The site considered here on YhjD, a protein from Bacillaceae, poses a problem of mixed chemistry. Its largely helical surface intersperses leucines and small residues with lysines, arginines and glutamates, so a binder must cover nonpolar patches while accommodating charges of both signs.

The target sequence is: MTRIPSDLRDAIEMSIYLPMTISIFSRDLLIIEKSPFKLQQPYLNLVEESLKLAQKDLAAVRRELKKNSIKVSEVKRDEAFTMYSFIFRGYEEQHNYFNPRIRNKVCELMEEYLFKAVKA

The starting design, a 91-residue minibinder, is: SPRTEEEEELDDELYLELADIQDRAPNPEVRELARQAWRVVIRLKAGGASPETVRRRKRRLLRLLAEIRAREPGVSERLAELVYEFVASVQ

In silico complex, binder last:
């Protein structure tokens, strides 16, 4: 039995969460641009920096998965679960992720990037 | 129609190149042009715009690339390739 090492498992999970995080930040930029803030630019700057940091991390994660010949695919999704396929060294593992937990992880990541962007 | 893995890798590289120019280009006009290009890429990637708006944004991205290259000729041919591929493939 070939098990994916824990550090590569972390990279796989980030490859799932970061695209979602980036999608939400990208959408939020558009919303802020069109919203009647008195001075919107500081909010735009914060989300833009957060988005750049997330984009940088996703690119690094994707490079690491490619180096290790790991493929991650969404197999199916319903209201409660999303199933992913992880292929490593020719072996497939399928894992069912609880959708509210995915949303919580993405929210945690958004907070992490926003606070990181403040310090940048 | 979702983008392929190869197209996503090229998109990642495009984001990183534009962010790098924003952070490190010696000419502040070039830094701002790269920021504007980065914003156009985000808008095109988000989808949902009319075909006319998509065409207008593609033209703007190409103009921004030309302005960047005119001001910093040392900007890599790789950036141009990434922009051209993105414009050709994004919907």
């Amino acid at each position: 039995m070939t098990r994916i090492p824990s550090d590569l498992r972390d990279a796989i999970e980030m490859s799932i969460y970061l695209p979602m995080t980036i999608s939400i930040f990208s959408r939020d930029l558009l919303i802020i641009e069109k919203s009647p803030f008195k001075l919107q630019q500081p909010y735009l700057n914060l989300v833009e920096e957060s988005l750049k940091l997330a984009q940088k991390d996703l690119a690094a994660v994707r490079r690491e998965l490619k180096k290790n010949s790991i493929k991650v695919s969404e197999v199916k999704r319903d209201e409660a679960f999303t199933m992913y396929s992880f292929i490593f060294r020719g072996y497939e593992e399928q894992h069912n992720y609880f959708n509210p937990r995915i949303r919580n992880k993405v929210c945690e990541l958004m907070e992490e990037y926003l606070f990181k962007a403040v310090k940048a | 129609s979702p983008r392929t893995e190869e197209e996503e890798e090229l998109d990642d590289e495009l984001y990183l190149e534009l962010a790098d120019i924003q952070d490190r280009a010696p000419n502040p006009e070039v830094r701002e042009l790269a920021r504007q290009a980065w914003r156009v890429v985000i808008r095109l990637k988000a989808g949902g715009a009319s075909p006319e708006t998509v065409r207008r944004r593609k033209r703007r991205l190409l103009r921004l690339l030309a302005e960047i290259r005119a001001r910093e000729p040392g900007v890599s041919e790789r950036l141009a390739e990434l922009v051209y591929e993105f414009v050709a493939s994004v919907q």

All structures and effects described here are computed predictions, with no laboratory measurement behind them.

Binder helix 1 runs along target residues from Lys52 to Lys71, while helix 2 meets a patch including target Ser26, Glu33, Glu48 and Leu51. Each mutant is made from, and compared with, the incumbent, the best design so far. Residues belong to the binder unless marked as the target's.

## Leu16 to Phe

Following Leu16 to Phe, the binder is predicted to bind less tightly. Both side chains rest on target Lys56 and Ala59, but Glu8 and Glu9 lose salt bridges and Asp12 leaves target Ala59, while Ala19 and Asp23 gain contacts. The larger ring may tilt helix 1.

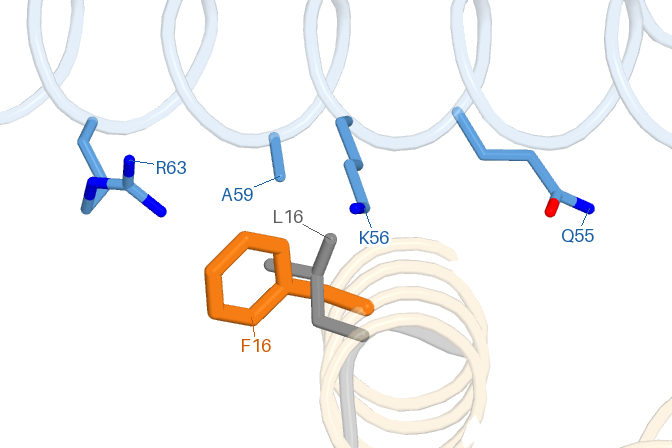
Leu16 to Phe, with the old side chain gray, the new one orange, and target Gln55, Lys56, Ala59 and Arg63 blue. Only one of the repeated predictions is pictured each time, with dashes for its possible hydrogen bonds; the text follows the consensus of the predictions, so the two can differ.

## Asp12 to Trp

With Asp12 to Trp introduced, predicted affinity falls sharply. On helix 1, Asp12 touches target Ala59 and pairs with target Arg62. The mutant cannot be placed reliably, so lost charge and excess bulk are only plausible causes.

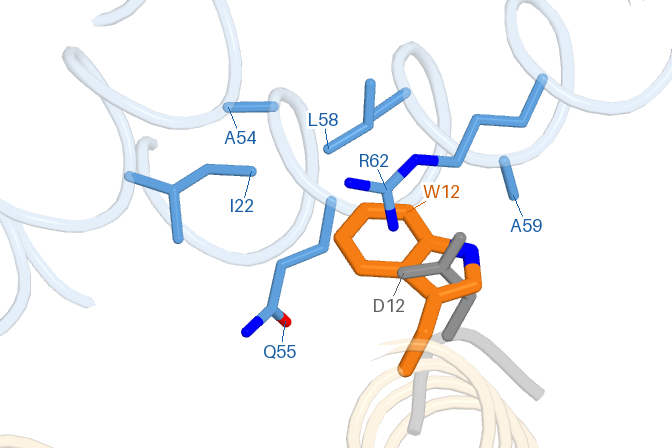
Asp12 to Trp, near target Leu58, Ala59 and Arg62.

## Glu8 to Trp

Glu8 to Trp is expected to render the binder weaker. The indole lies against target Arg62, where the helix 1 glutamate forms a salt bridge. Packing seems a poor substitute for a polar partner, even with a new bridge between Asp23 and target Lys52.

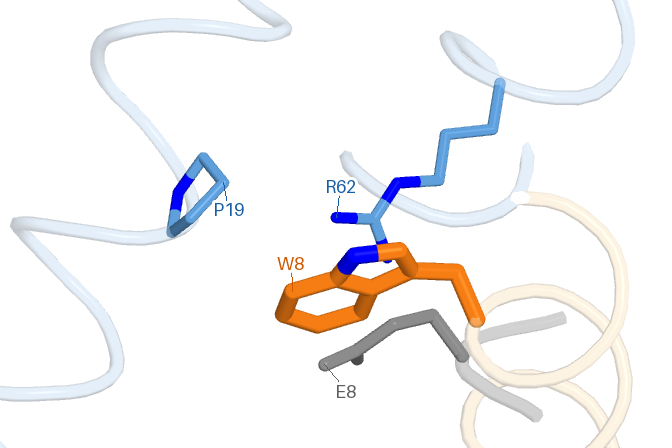
Glu8 to Trp, near target Pro19 and Arg62.

## Leu16 to Asp, Arg39 to Asn

After Leu16 to Asp and Arg39 to Asn, the binder shows a large loss in computed affinity. No dependable pose emerges. Leu16's nonpolar packing and the salt bridges from helix 2's Arg39 to target Glu33 and Glu48 are probably both sacrificed, but their shares cannot be separated.

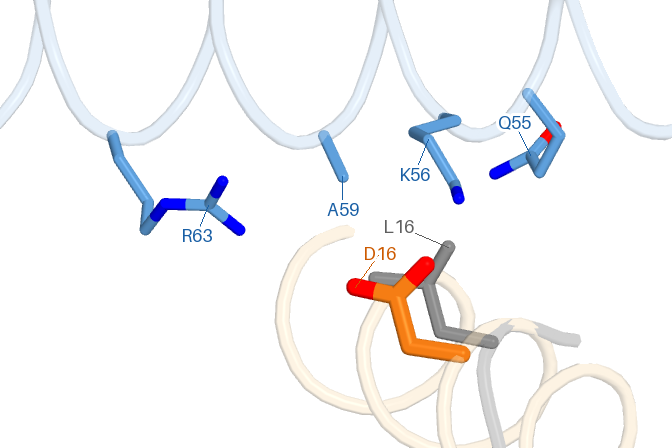
Leu16 to Asp, near target Lys56, Ala59 and Arg63.

## Leu16 to Phe, Arg39 to Lys

The mutant combining Leu16 to Phe and Arg39 to Lys registers far lower predicted affinity. Its placement is uncertain. Since Phe16 alone costs less, lysine apparently cannot match the way arginine's broad guanidinium group spans two target glutamates.

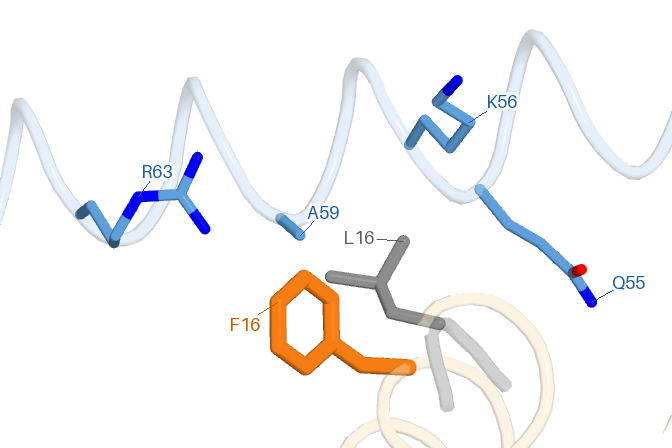
Leu16 to Phe, near target Lys56, Ala59 and Arg63.

## Arg71 to Lys, Val75 to Ala

In silico, the mutant carrying Arg71 to Lys and Val75 to Ala is on par with the incumbent. These positions, in helix 3 and a loop, have no persistent target contact before or after. Neither replacement is kept.

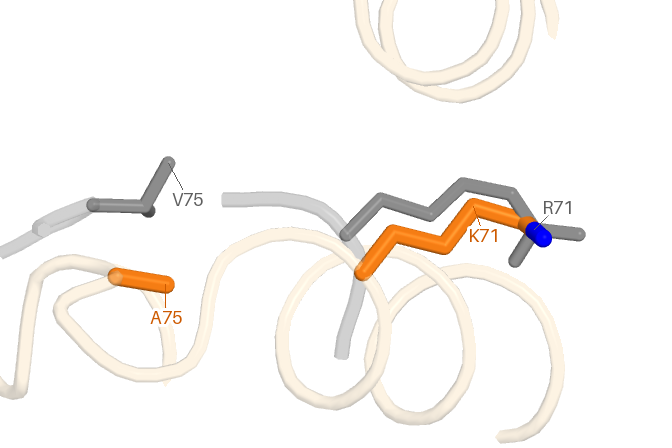
Arg71 to Lys and Val75 to Ala, with no target residue near enough to draw.

## Glu8 to Gln

Following Glu8 to Gln, the binder is expected to bind about as tightly as before. Glutamine trades the salt bridge to target Arg62 for a hydrogen bond and packing, suggesting that a polar partner suffices without a charge. The incumbent keeps Glu8.

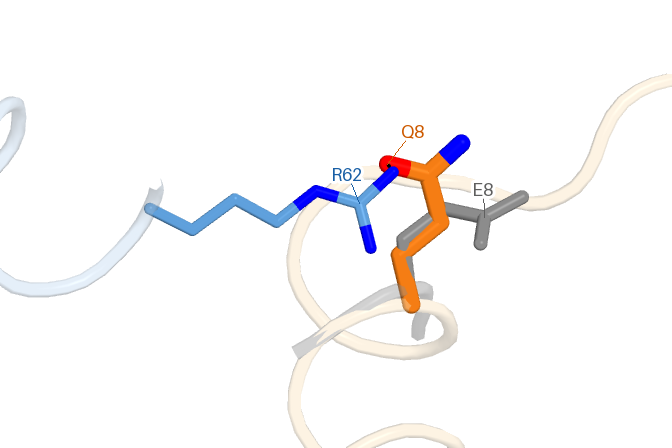
Glu8 to Gln, beside target Arg62.

## Ile42 to Tyr

With Ile42 to Tyr in helix 2, modelled affinity falls. Isoleucine sits against target Ser26 and Leu51; tyrosine touches target Leu29, Glu48 and Leu51 and hydrogen-bonds to the glutamate. However, Arg39 loses its bridge to target Glu33, so the ring may disturb its neighbour.

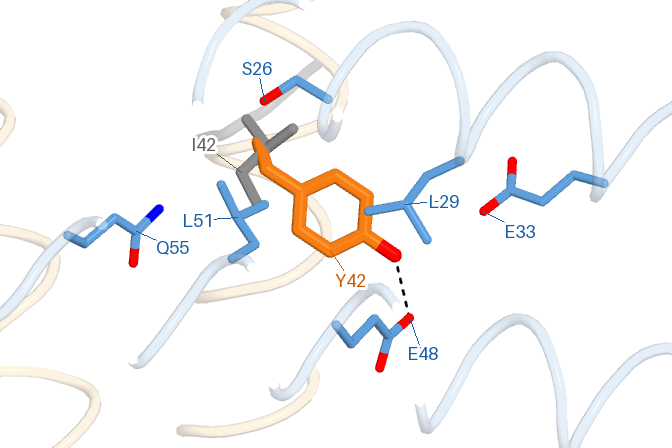
Ile42 to Tyr, among target Ser26, Leu29, Glu33, Glu48 and Leu51.

## Ile68 to Val

Ile68 to Val is predicted to leave binding about equally strong. Neither side chain engages the target steadily from helix 3, and the starting design remains the incumbent.

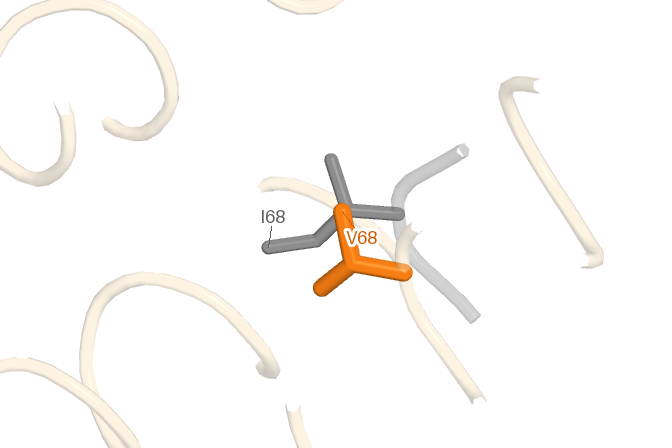
Ile68 to Val, with no target residue near enough to draw.

## Ala19 to Ile, Glu81 to Arg

After Ala19 to Ile and Glu81 to Arg, the binder shows a large gain in predicted affinity. Ala19 on helix 1 has no lasting contact, whereas isoleucine reaches target Lys52 and Lys56, probably against their hydrocarbon stems. Arg39 also gains contact with target Leu29. Position 81, in helix 4, has no steady contact in either form, making Ile19 the likelier cause, though this pair alone cannot establish that. Both replacements enter the new incumbent.

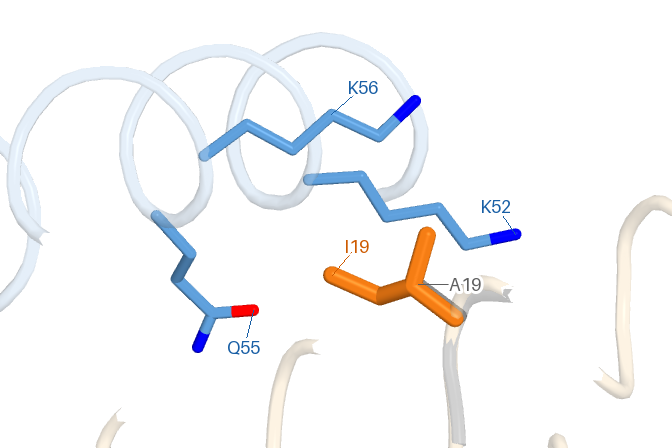
Ala19 to Ile, near target Lys52, Gln55 and Lys56.

## Leu16 to Glu, Ile19 to Phe

For Leu16 to Glu with Ile19 to Phe, computed affinity is down. Glu16 keeps target Ala59 and bridges to target Arg63 but leaves target Lys56, while Phe19 covers target Lys52, Gln55 and Lys56. Among other shifts, Arg43 replaces Arg35 as a partner of target Glu48, and Trp38 loses its packing against target Gln55. The new contacts apparently fail to repay the rearrangement, for which neither replacement can be singled out.

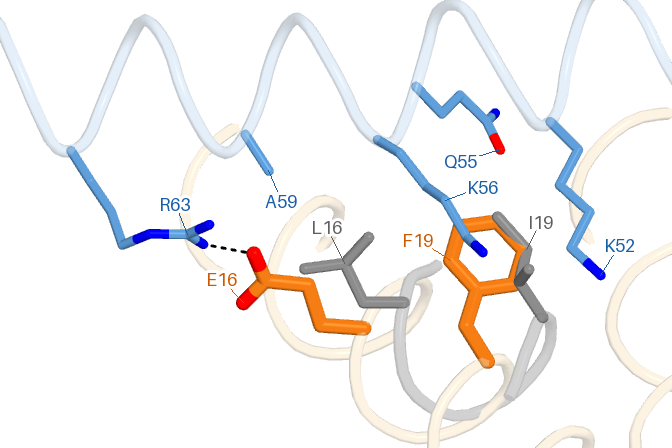
Leu16 to Glu and Ile19 to Phe, near target Lys52, Lys56, Ala59 and Arg63.

## Asp12 to Thr

In silico, the affinity of the Asp12 to Thr mutant declines steeply. Threonine touches target Leu58 and Ala59 but offers target Arg62 a hydrogen bond instead of a salt bridge. Glu8 and Glu9 also lose their bridges to target Arg62 and Lys66. Together with the tryptophan result, this suggests that the carboxylate anchors this end of helix 1.

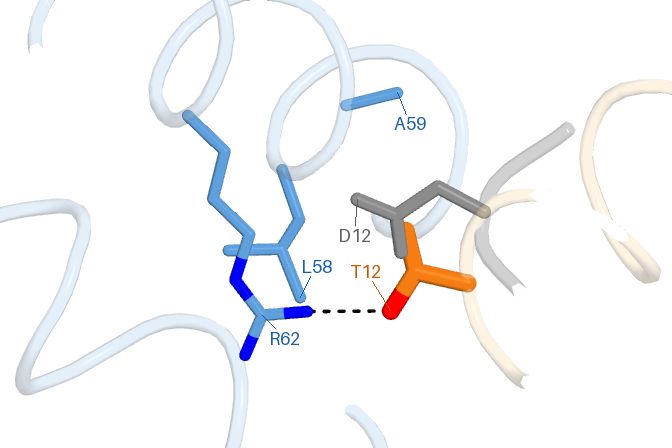
Asp12 to Thr, near target Leu58, Ala59 and Arg62.

## Ala46 to Leu

Following Ala46 to Leu, the binder is predicted to bind more tightly. Alanine makes no steady contact from helix 2, whereas leucine reaches target Ser26, Arg27 and Leu30, plausibly burying more nonpolar surface at the interface's edge. Leu46 joins the incumbent.

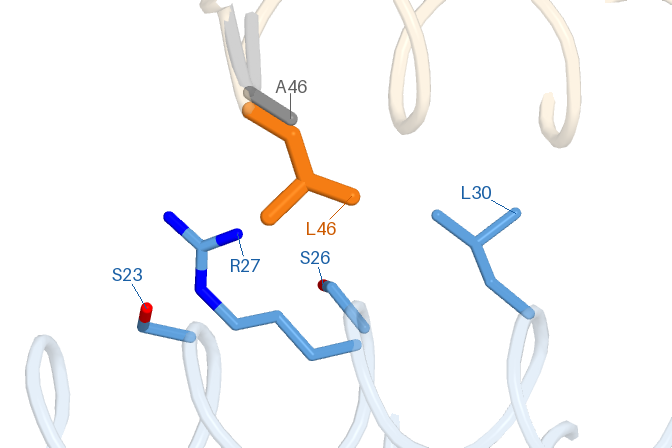
Ala46 to Leu, near target Ser23, Ser26, Arg27 and Leu30.

## Gln22 to Asp, Trp38 to Glu

With Gln22 to Asp and Trp38 to Glu introduced, modelled affinity drops greatly. From helix 2, Trp38 spreads over target Glu48, Leu51, Lys52 and Gln55, hydrogen-bonding to the last; glutamate only grazes the lysine. Position 22 converts its hydrogen bond with target Lys52 into a salt bridge, while Glu8 and Glu9 lose their bridges. Removing the indole is probably the main cost, although it is not tested alone.

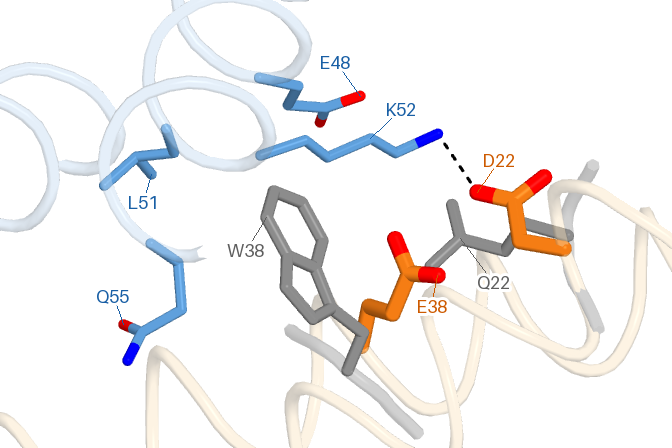
Gln22 to Asp and Trp38 to Glu, near target Glu48, Leu51, Lys52 and Gln55.

## Ile19 to Ala

Ile19 to Ala is expected to weaken binding. In this incumbent isoleucine rests on target Lys52, which alanine scarcely reaches. Because Arg81 remains, the reversion isolates a contribution from Ile19, which is retained.

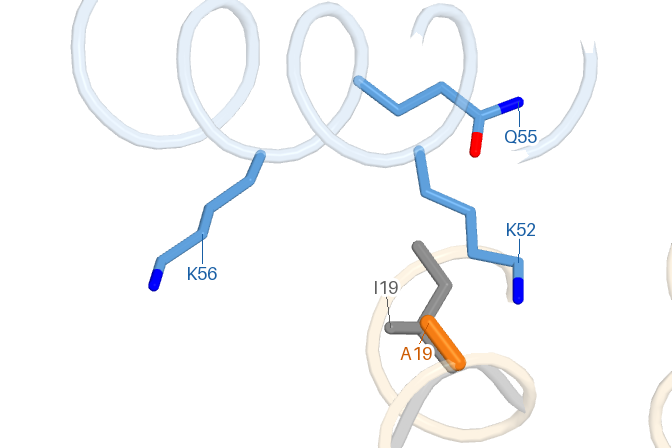
Ile19 to Ala, near target Lys52, Gln55 and Lys56.

## Asp23 to Gln

After Asp23 to Gln, predicted affinity roughly matches the incumbent's. A salt bridge from helix 1 to target Lys56 dwindles to a glancing contact, perhaps cheaply because water competes for exposed charges. Asp23 stays.

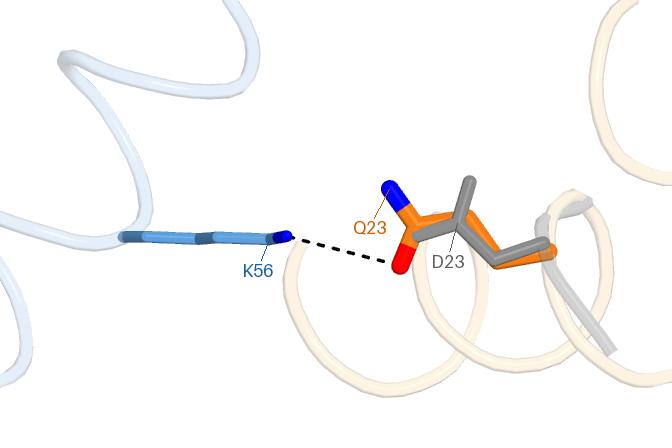
Asp23 to Gln, beside target Lys56.

## Ile19 to Asp, Trp38 to Tyr

Ile19 to Asp with Trp38 to Tyr gives much lower computed affinity. Asp19 still touches target Lys52 and bridges to both it and target Lys56. Tyr38 keeps the hydrogen bond to target Gln55 but misses target Leu51, and Arg39 leaves target Leu29. Added ion pairs seem unable to offset lost nonpolar packing, though the two replacements' effects are confounded.

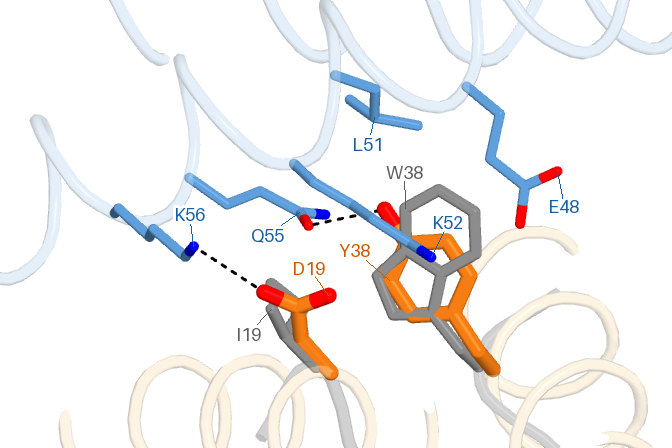
Ile19 to Asp and Trp38 to Tyr, near target Leu51, Lys52, Gln55 and Lys56.

## What the target favors

The best design carries Ala19 to Ile, Ala46 to Leu and Glu81 to Arg. Its interface is confidently modelled, and its predicted binding is far better than the starting design's.

Its sequence is: SPRTEEEEELDDELYLELIDIQDRAPNPEVRELARQAWRVVIRLKLGGASPETVRRRKRRLLRLLAEIRAREPGVSERLARLVYEFVASVQ

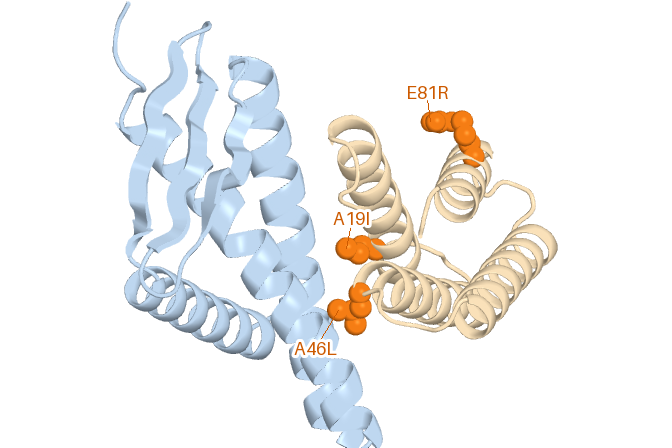
The final complex, with the target pale blue, the binder pale orange, and side chains differing from the start as orange spheres.

On helix 1, the predictions favor aspartate at position 12 against target Arg62, supported by glutamate or glutamine at 8. They also favor branched aliphatic side chains, Leu16 and Ile19, along target Lys52, Lys56 and Ala59, despite the positive charge there. On helix 2, they favor Trp38 over target Leu51 and Gln55, Arg39 between target Glu33 and Glu48, a compact Ile42, and Leu46 reaching toward target Leu30. The charge at 23 appears dispensable, and modest replacements at 68, 71 and 75 change little.

The predictions disfavor aromatic bulk at 8, 12, 16 and 42, loss of the charge at 12, and alanine at 19. On the weaker evidence of paired replacements, they also disfavor shortening Arg39, shrinking Trp38, or exchanging nonpolar packing at 16 and 19 for acidic side chains, even when new salt bridges form.